# Side-chain edits in a minibinder against a Turicimonas nitroreductase domain-containing protein

The site on this nitroreductase domain-containing protein from Turicimonas posed a problem of mixed chemistry. Hydrophobic side chains such as methionine, phenylalanine and tryptophan lay among charged residues and backbone polar groups, many of them in loops. A binder had to cover the nonpolar surface while leaving the polar groups with partners or access to water. All structures and binding effects described here were model predictions, and none should be taken as an experimental finding.

Target sequence: MDSHQYKEILKNRLRSSFDILEPPKPLTNYSDLWAVHNRLNEKYFLSKKISLYSMNNDEYVSLKLVSNQLTAEFLEECQKAFSDYISSMRVAEGHMSSLFNLVLLTESGVEDKALNNLSKHKFHKDFCFTLKGWADLAVFVVDLKDQKVFSNPKGSNSTANFQIF

Starting binder sequence: SREELEEYIRNSFIYHVNHMKSYVADFKDPGKEKVIAKLDELLKQISEADNAADALDYFLESKKVVRDYGERLQ

Backbone model:
Amino acid sequence: MDSHQYKEILKNRLRSSFDILEPPKPLTNYSDLWAVHNRLNEKYFLSKKISLYSMNNDEYVSLKLVSNQLTAEFLEECQKAFSDYISSMRVAEGHMSSLFNLVLLTESGVEDKALNNLSKHKFHKDFCFTLKGWADLAVFVVDLKDQKVFSNPKGSNSTANFQIF
Amino acid sequence: SREELEEYIRNSFIYHVNHMKSYVADFKDPGKEKVIAKLDELLKQISEADNAADALDYFLESKKVVRDYGERLQ
């Protein structure tokens, strides 16, 4: 399986629950597939009061196709781009949580230093003293050369979502 | 189903209040204990509410409690 085949399979799997959209402008260079999940529209069937309350538990999937070996430098660059974006986010009063899944895909293997840095990486942001919830960053590395998936601690219980097909 | 959506919403409120409670617990202000006790009372009310709309009222009160506490410390 090459990276373009992986991308198409993941895209098709995500379509059942996610909207495929353009990445935010600051993340354009770090995302080749951007998917968003939000359940707001379903709640209007409950009552007028609950349907008018703006509440969000958002999940994002971003896939980046890495043309070379994944280096520690590029991993850090991607992580910083996402943490900077998340830190600058403005969230609505009813925002409750956001989970960002950054998936880095390579056909050319992963530098050992990158894997070591990944295993220790964590990013969490509280908004407005938690009154507007929080965001977390889960990071996954899909190595098609060695047929392995790695994650940071936040992603450890979710690696199955990005297993090689 | 309607029941699954009601439960999803209620659990989201509970999760958020527990997160706010953990955030408050990290403060070194002795006044936090009254706030935590009030949040625990509201968590029980959210869990026992008949529906998501009633749970929302308790959830919004929990946000007001945390907001008022934060303003008091400023």

The starting design was a helical minibinder of 74 residues that met the target with its first and third helices. Each variant was made from, and compared with, the incumbent, meaning the best design up to that point.

## Polar contacts of the two helices

The first variant changed binder Tyr23 to Ser and Lys63 to Glu. Compared with the incumbent, it showed a loss of predicted affinity. Tyr23, in the first helix, had rested against target Phe129 and Thr130. Lys63, in the third, had formed a salt bridge with target Glu93 and hydrogen bonds to the backbone of Glu93 and Leu131. The variant could not be placed reliably on the target. Losing a ring and setting acid against acid were both plausible causes, but their effects were not separated.

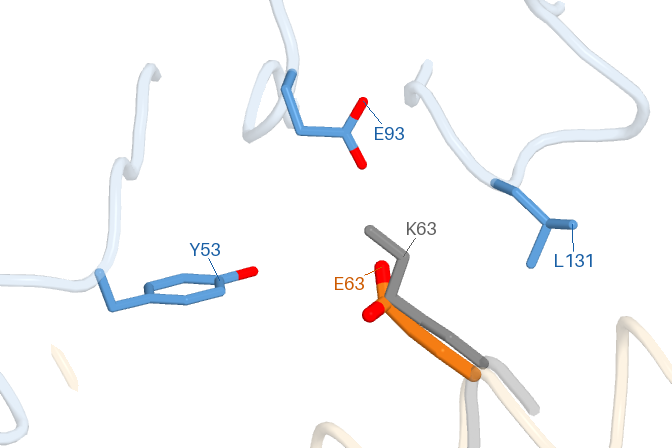
Binder Lys63 to Glu, with the old side chain in gray, the new one in orange, and target Tyr53, Glu93 and Leu131 in blue. Throughout, dashed lines are the polar contacts of just the one model drawn; the description keeps to bonds found in a majority of the models.

Next, binder Tyr8 went to His and Arg67 to Asn. The model suggested that these edits left affinity lower than before. Tyr8 had lain against target Arg39 and hydrogen-bonded to Asn57, while Arg67 had paired with target Glu93 and touched Leu131. Both replacements were shorter, and asparagine cannot form a salt bridge. The bound arrangement was again uncertain, so neither edit could be singled out.

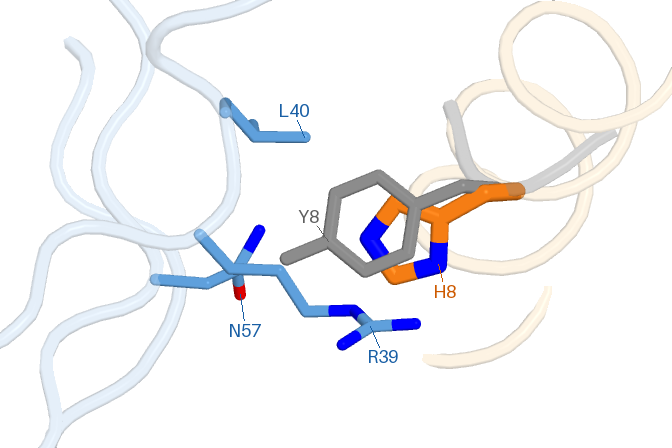
Binder Tyr8 to His, shown with target Arg39, Leu40 and Asn57.

Binder His19 to Tyr, in the first helix, was predicted to enhance binding. The histidine had hydrogen-bonded to target Asp126 and leaned on Thr130 and Trp134. Tyrosine kept these contacts and added a hydrogen bond to target His124, probably because its hydroxyl reached farther. Binder Phe27 and Val66 also came into contact with target Phe129. This variant became the incumbent.

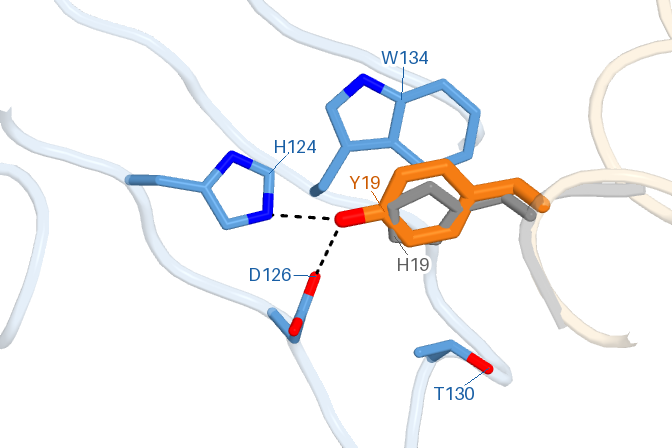
Binder His19 to Tyr, shown with target His124, Asp126, Thr130 and Trp134.

## Around target Met96 and Phe129

The variant changing binder Phe59 to Ile was computed to bind about as strongly as the incumbent. From the third helix, the phenylalanine had contacted target Tyr53 and Met96, whereas isoleucine only grazed Tyr53. Binder Lys63 lost its salt bridge, but binder Phe13 gained contact with target Tyr53, and Tyr15 with Met96. Such shifts may have offset the losses. The edit was not kept.

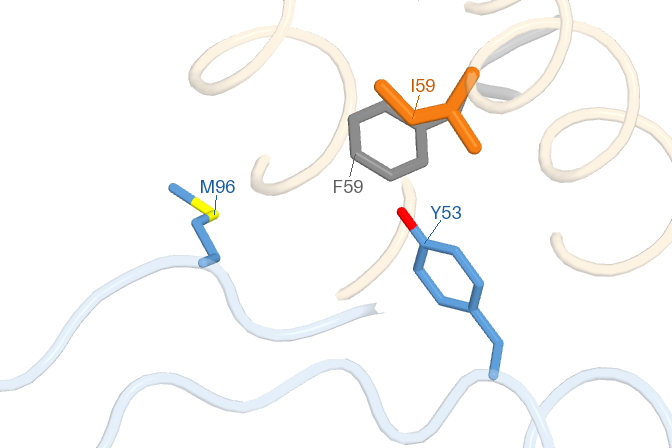
Binder Phe59 to Ile, shown with target Tyr53 and Met96.

After binder Tyr23 was changed to Lys, the modelled interface was plausibly less stable. Lysine still reached target Thr130 but gave up Phe129, suggesting that a flexible, charged chain was a poor substitute for a ring beside that aromatic residue. The incumbent stood.

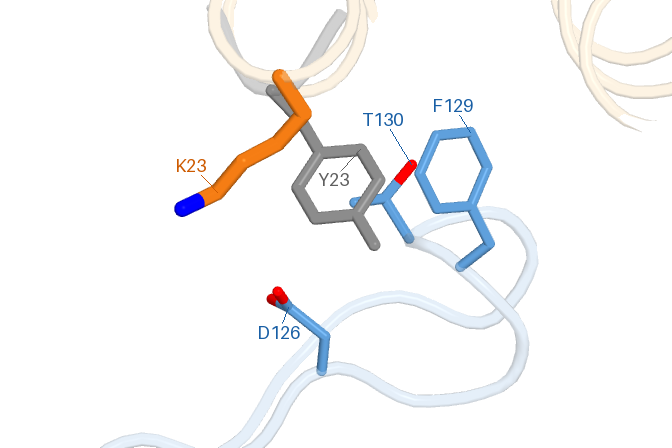
Binder Tyr23 to Lys, shown with target Asp126, Phe129 and Thr130.

Binder Gly70 to Arg, late in the third helix, outperformed the incumbent in the prediction. Glycine had scarcely reached target Phe129, while arginine lay against it. Arginine's long chain and flat guanidinium group suit an aromatic face, and replacing glycine generally steadies a helix, so either effect may have helped. Arg70 joined Tyr19 in the new incumbent.

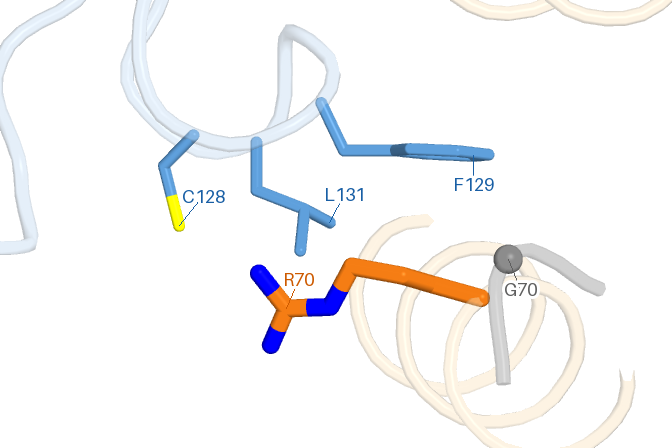
Binder Gly70 to Arg, shown with target Cys128, Phe129 and Leu131.

With Tyr23 changed to Val, the binder showed lower predicted affinity than the incumbent. Like lysine, valine kept target Thr130 and lost Phe129, and binder Tyr69 also parted from Phe129. Hydrophobic character alone evidently did not replace the reach and flat face of tyrosine. The edit was dropped.

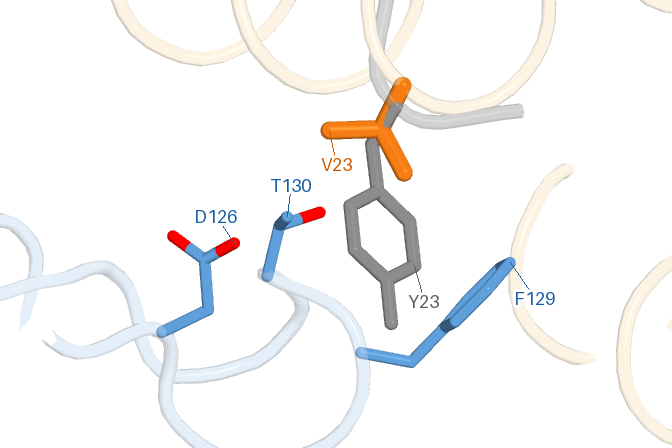
Binder Tyr23 to Val, shown with target Asp126, Phe129 and Thr130.

## Along the first helix and its following loop

For binder Leu5 to Ala together with Phe27 to Asp, the model put affinity far lower than before. Leu5, early in the first helix, had touched target Glu42 and Leu46, and alanine retained only Leu46. Phe27, in the loop, had met target Phe129, whereas aspartate found no lasting partner. Binder Val66 and Tyr69 lost Phe129 as well. Nonpolar contact thus thinned at both ends of the interface, with the share of each edit unknown. Neither was kept.

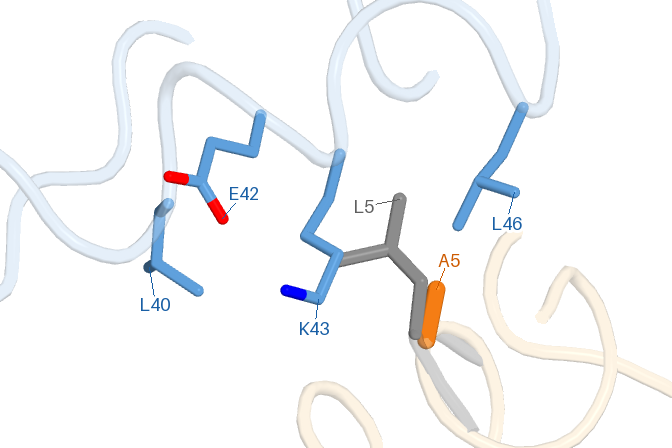
Binder Leu5 to Ala, shown with target Leu40, Glu42, Lys43 and Leu46.

Changing binder His16 to Phe and Tyr19 back to His was predicted to strengthen binding. His16 had sat against target Met96 and Trp134, with a hydrogen bond to the Thr130 backbone. Phenylalanine gave up that bond, kept both neighbours and added target Gly133. His19 retained target Asp126, Thr130 and Trp134 but lost His124, and binder Tyr23 gained contact with Asp126. A nonpolar ring plausibly suited the surface between methionine and tryptophan, although neither edit was tried alone on this incumbent. The new incumbent carried Phe16, His19 and Arg70.

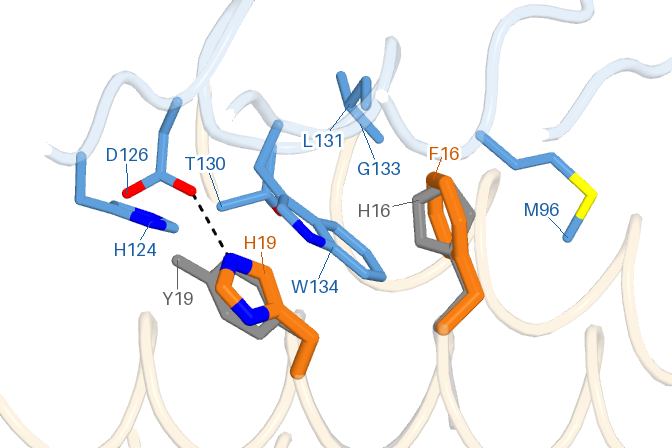
Binder His16 to Phe and Tyr19 to His, shown with target residues including Met96, His124, Asp126, Gly133 and Trp134.

The variant changing binder Ile9 to Tyr was expected to bind less strongly than the incumbent. Isoleucine had bridged target Ile50 and Met55, but tyrosine touched only Met55. Nearby, binder Leu5 lost target Lys43 and Tyr8 lost Leu40. Despite some new contacts elsewhere, the larger ring seemed to fit this aliphatic patch poorly, and Ile9 was retained.

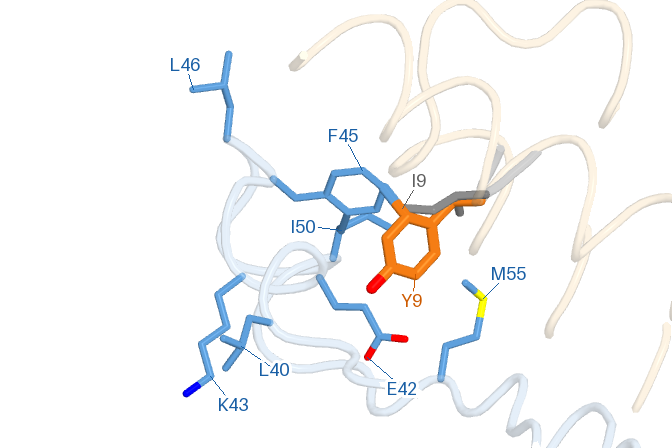
Binder Ile9 to Tyr, shown with target residues including Leu46, Ile50 and Met55.

Binder Tyr23 to Val was then tried on the Phe16 incumbent, and the predicted interface was far less stable. Tyrosine now spanned target Asp126, Phe129 and Thr130, of which valine kept only Thr130. Binder Phe13 also lost target Met96. The broader role of the tyrosine may explain why this penalty exceeded the earlier one. Tyr23 stayed.

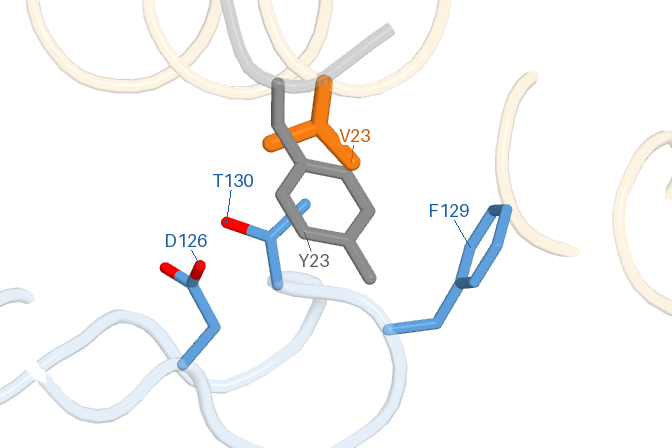
Binder Tyr23 to Val in the Phe16 background, shown with target Asp126, Phe129 and Thr130.

## The centre and periphery of the interface

Binder Phe59 to Ile, also repeated on this incumbent, underperformed it in the model. The ring had touched target Tyr53 and Met96, while isoleucine made no persistent target contact. Binder Ile9 lost target Ile50, as it had in the earlier attempt, but this time no new contacts appeared. The cost of removing the ring therefore seemed to depend on whether its neighbours could compensate. Phe59 remained.

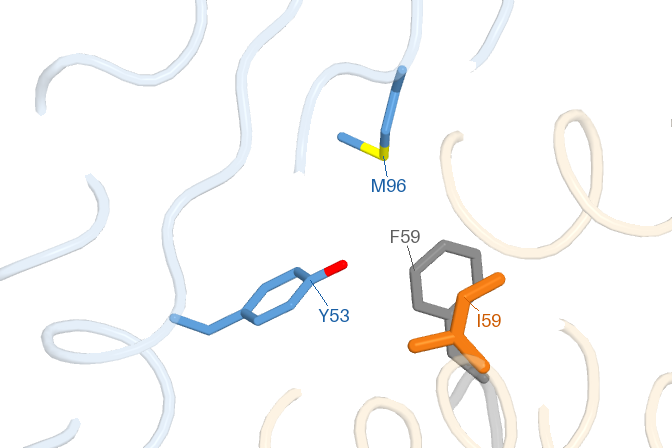
Binder Phe59 to Ile in the Phe16 background, shown with target Tyr53 and Met96.

The binder carrying Phe16 to Arg and Asp57 to Glu showed a large loss of predicted affinity. Arginine kept target Met96 and hydrogen-bonded to the backbone of His95 and Leu131, but abandoned Gly133 and Trp134. In the third helix, Glu57 preserved the salt bridge that Asp57 had made with target Lys49. A charge in place of the ring was the likelier cause, since both histidine and phenylalanine had reached Trp134, but the edits were not separated. Both were discarded.

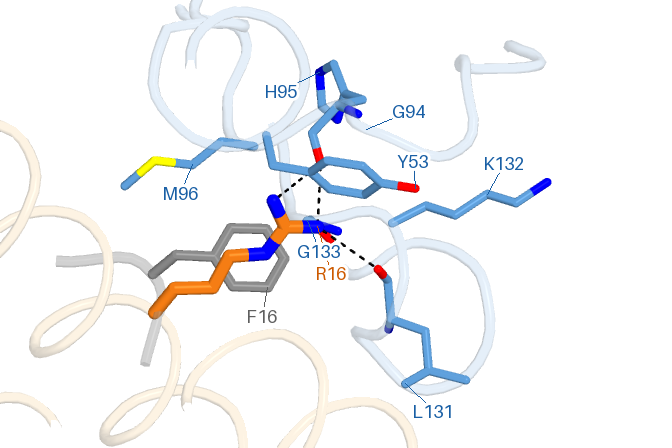
Binder Phe16 to Arg, shown with target residues including His95, Met96, Leu131 and Gly133.

The model suggested that binder Phe27 to Met left affinity about where it was. Methionine met target Phe129 as phenylalanine had, so a flexible nonpolar chain apparently sufficed at this loop position. The incumbent was unchanged.

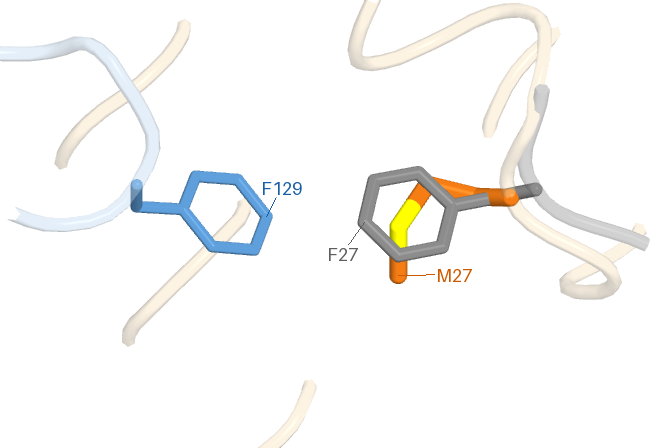
Binder Phe27 to Met, shown with target Phe129.

Binder His19 to Tyr combined with Tyr23 to Val was predicted to reduce binding sharply. Tyr19 regained its hydrogen bond to target His124, while Val23 again lost Asp126 and Phe129. The valine edit alone had caused a large drop on this same incumbent, so it could account for the result, and Tyr19 did not rescue it. The pair was not adopted.

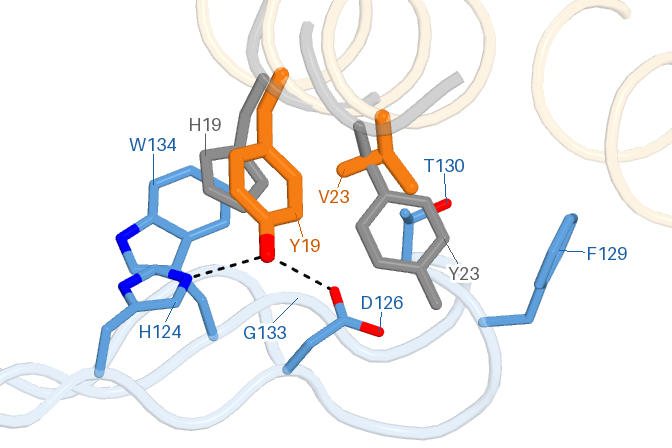
Binder His19 to Tyr and Tyr23 to Val, shown with target His124, Asp126, Phe129, Thr130, Gly133 and Trp134.

The variant changing binder Lys34 to Glu was computed to bind about as strongly as the incumbent. Neither side chain at this position in the second helix engaged the target consistently, which probably explained why reversing the charge mattered so little. Lys34 was retained.

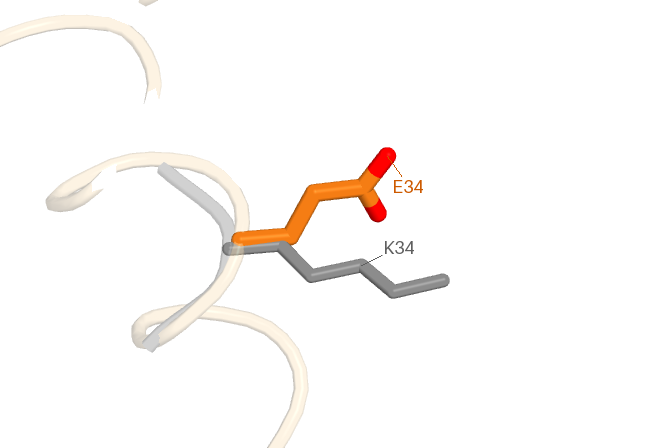
Binder Lys34 to Glu, with no target residue near enough to be drawn.

## The final design and the preferences of the site

The best design overall differed from the start by His16 to Phe and Gly70 to Arg, with position 19 returned to histidine. It was predicted to bind far better than the starting design, and its interface was modelled with confidence.

Final binder sequence: SREELEEYIRNSFIYFVNHMKSYVADFKDPGKEKVIAKLDELLKQISEADNAADALDYFLESKKVVRDYRERLQ

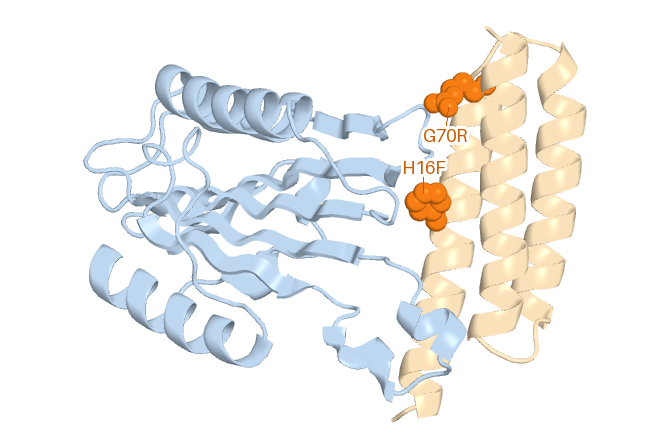
The whole final complex, with the target in pale blue, the binder in pale orange, and the side chains that differ from the start as orange spheres.

The predictions favored broad coverage of target Phe129. The clearest requirement was the ring of binder Tyr23, for which neither lysine nor valine could stand in. Arg70 added contact with the same residue, and position 27 accepted phenylalanine or methionine. At the centre, the best design set binder Phe16 against target Met96 and Trp134, and Phe59 against Tyr53 and Met96. Near target Ile50 and Met55, binder Ile9 was preferred to tyrosine.

Around this nonpolar surface, the favored designs kept matched polar partners: histidine or tyrosine at binder position 19 for target Asp126, Lys63 and Arg67 for target Glu93, and Asp57 for target Lys49. On the weaker evidence of paired edits, the predictions argued against shortening binder Leu5 or Tyr8, placing a charge at position 16 or 27, and removing the positive charges facing target Glu93.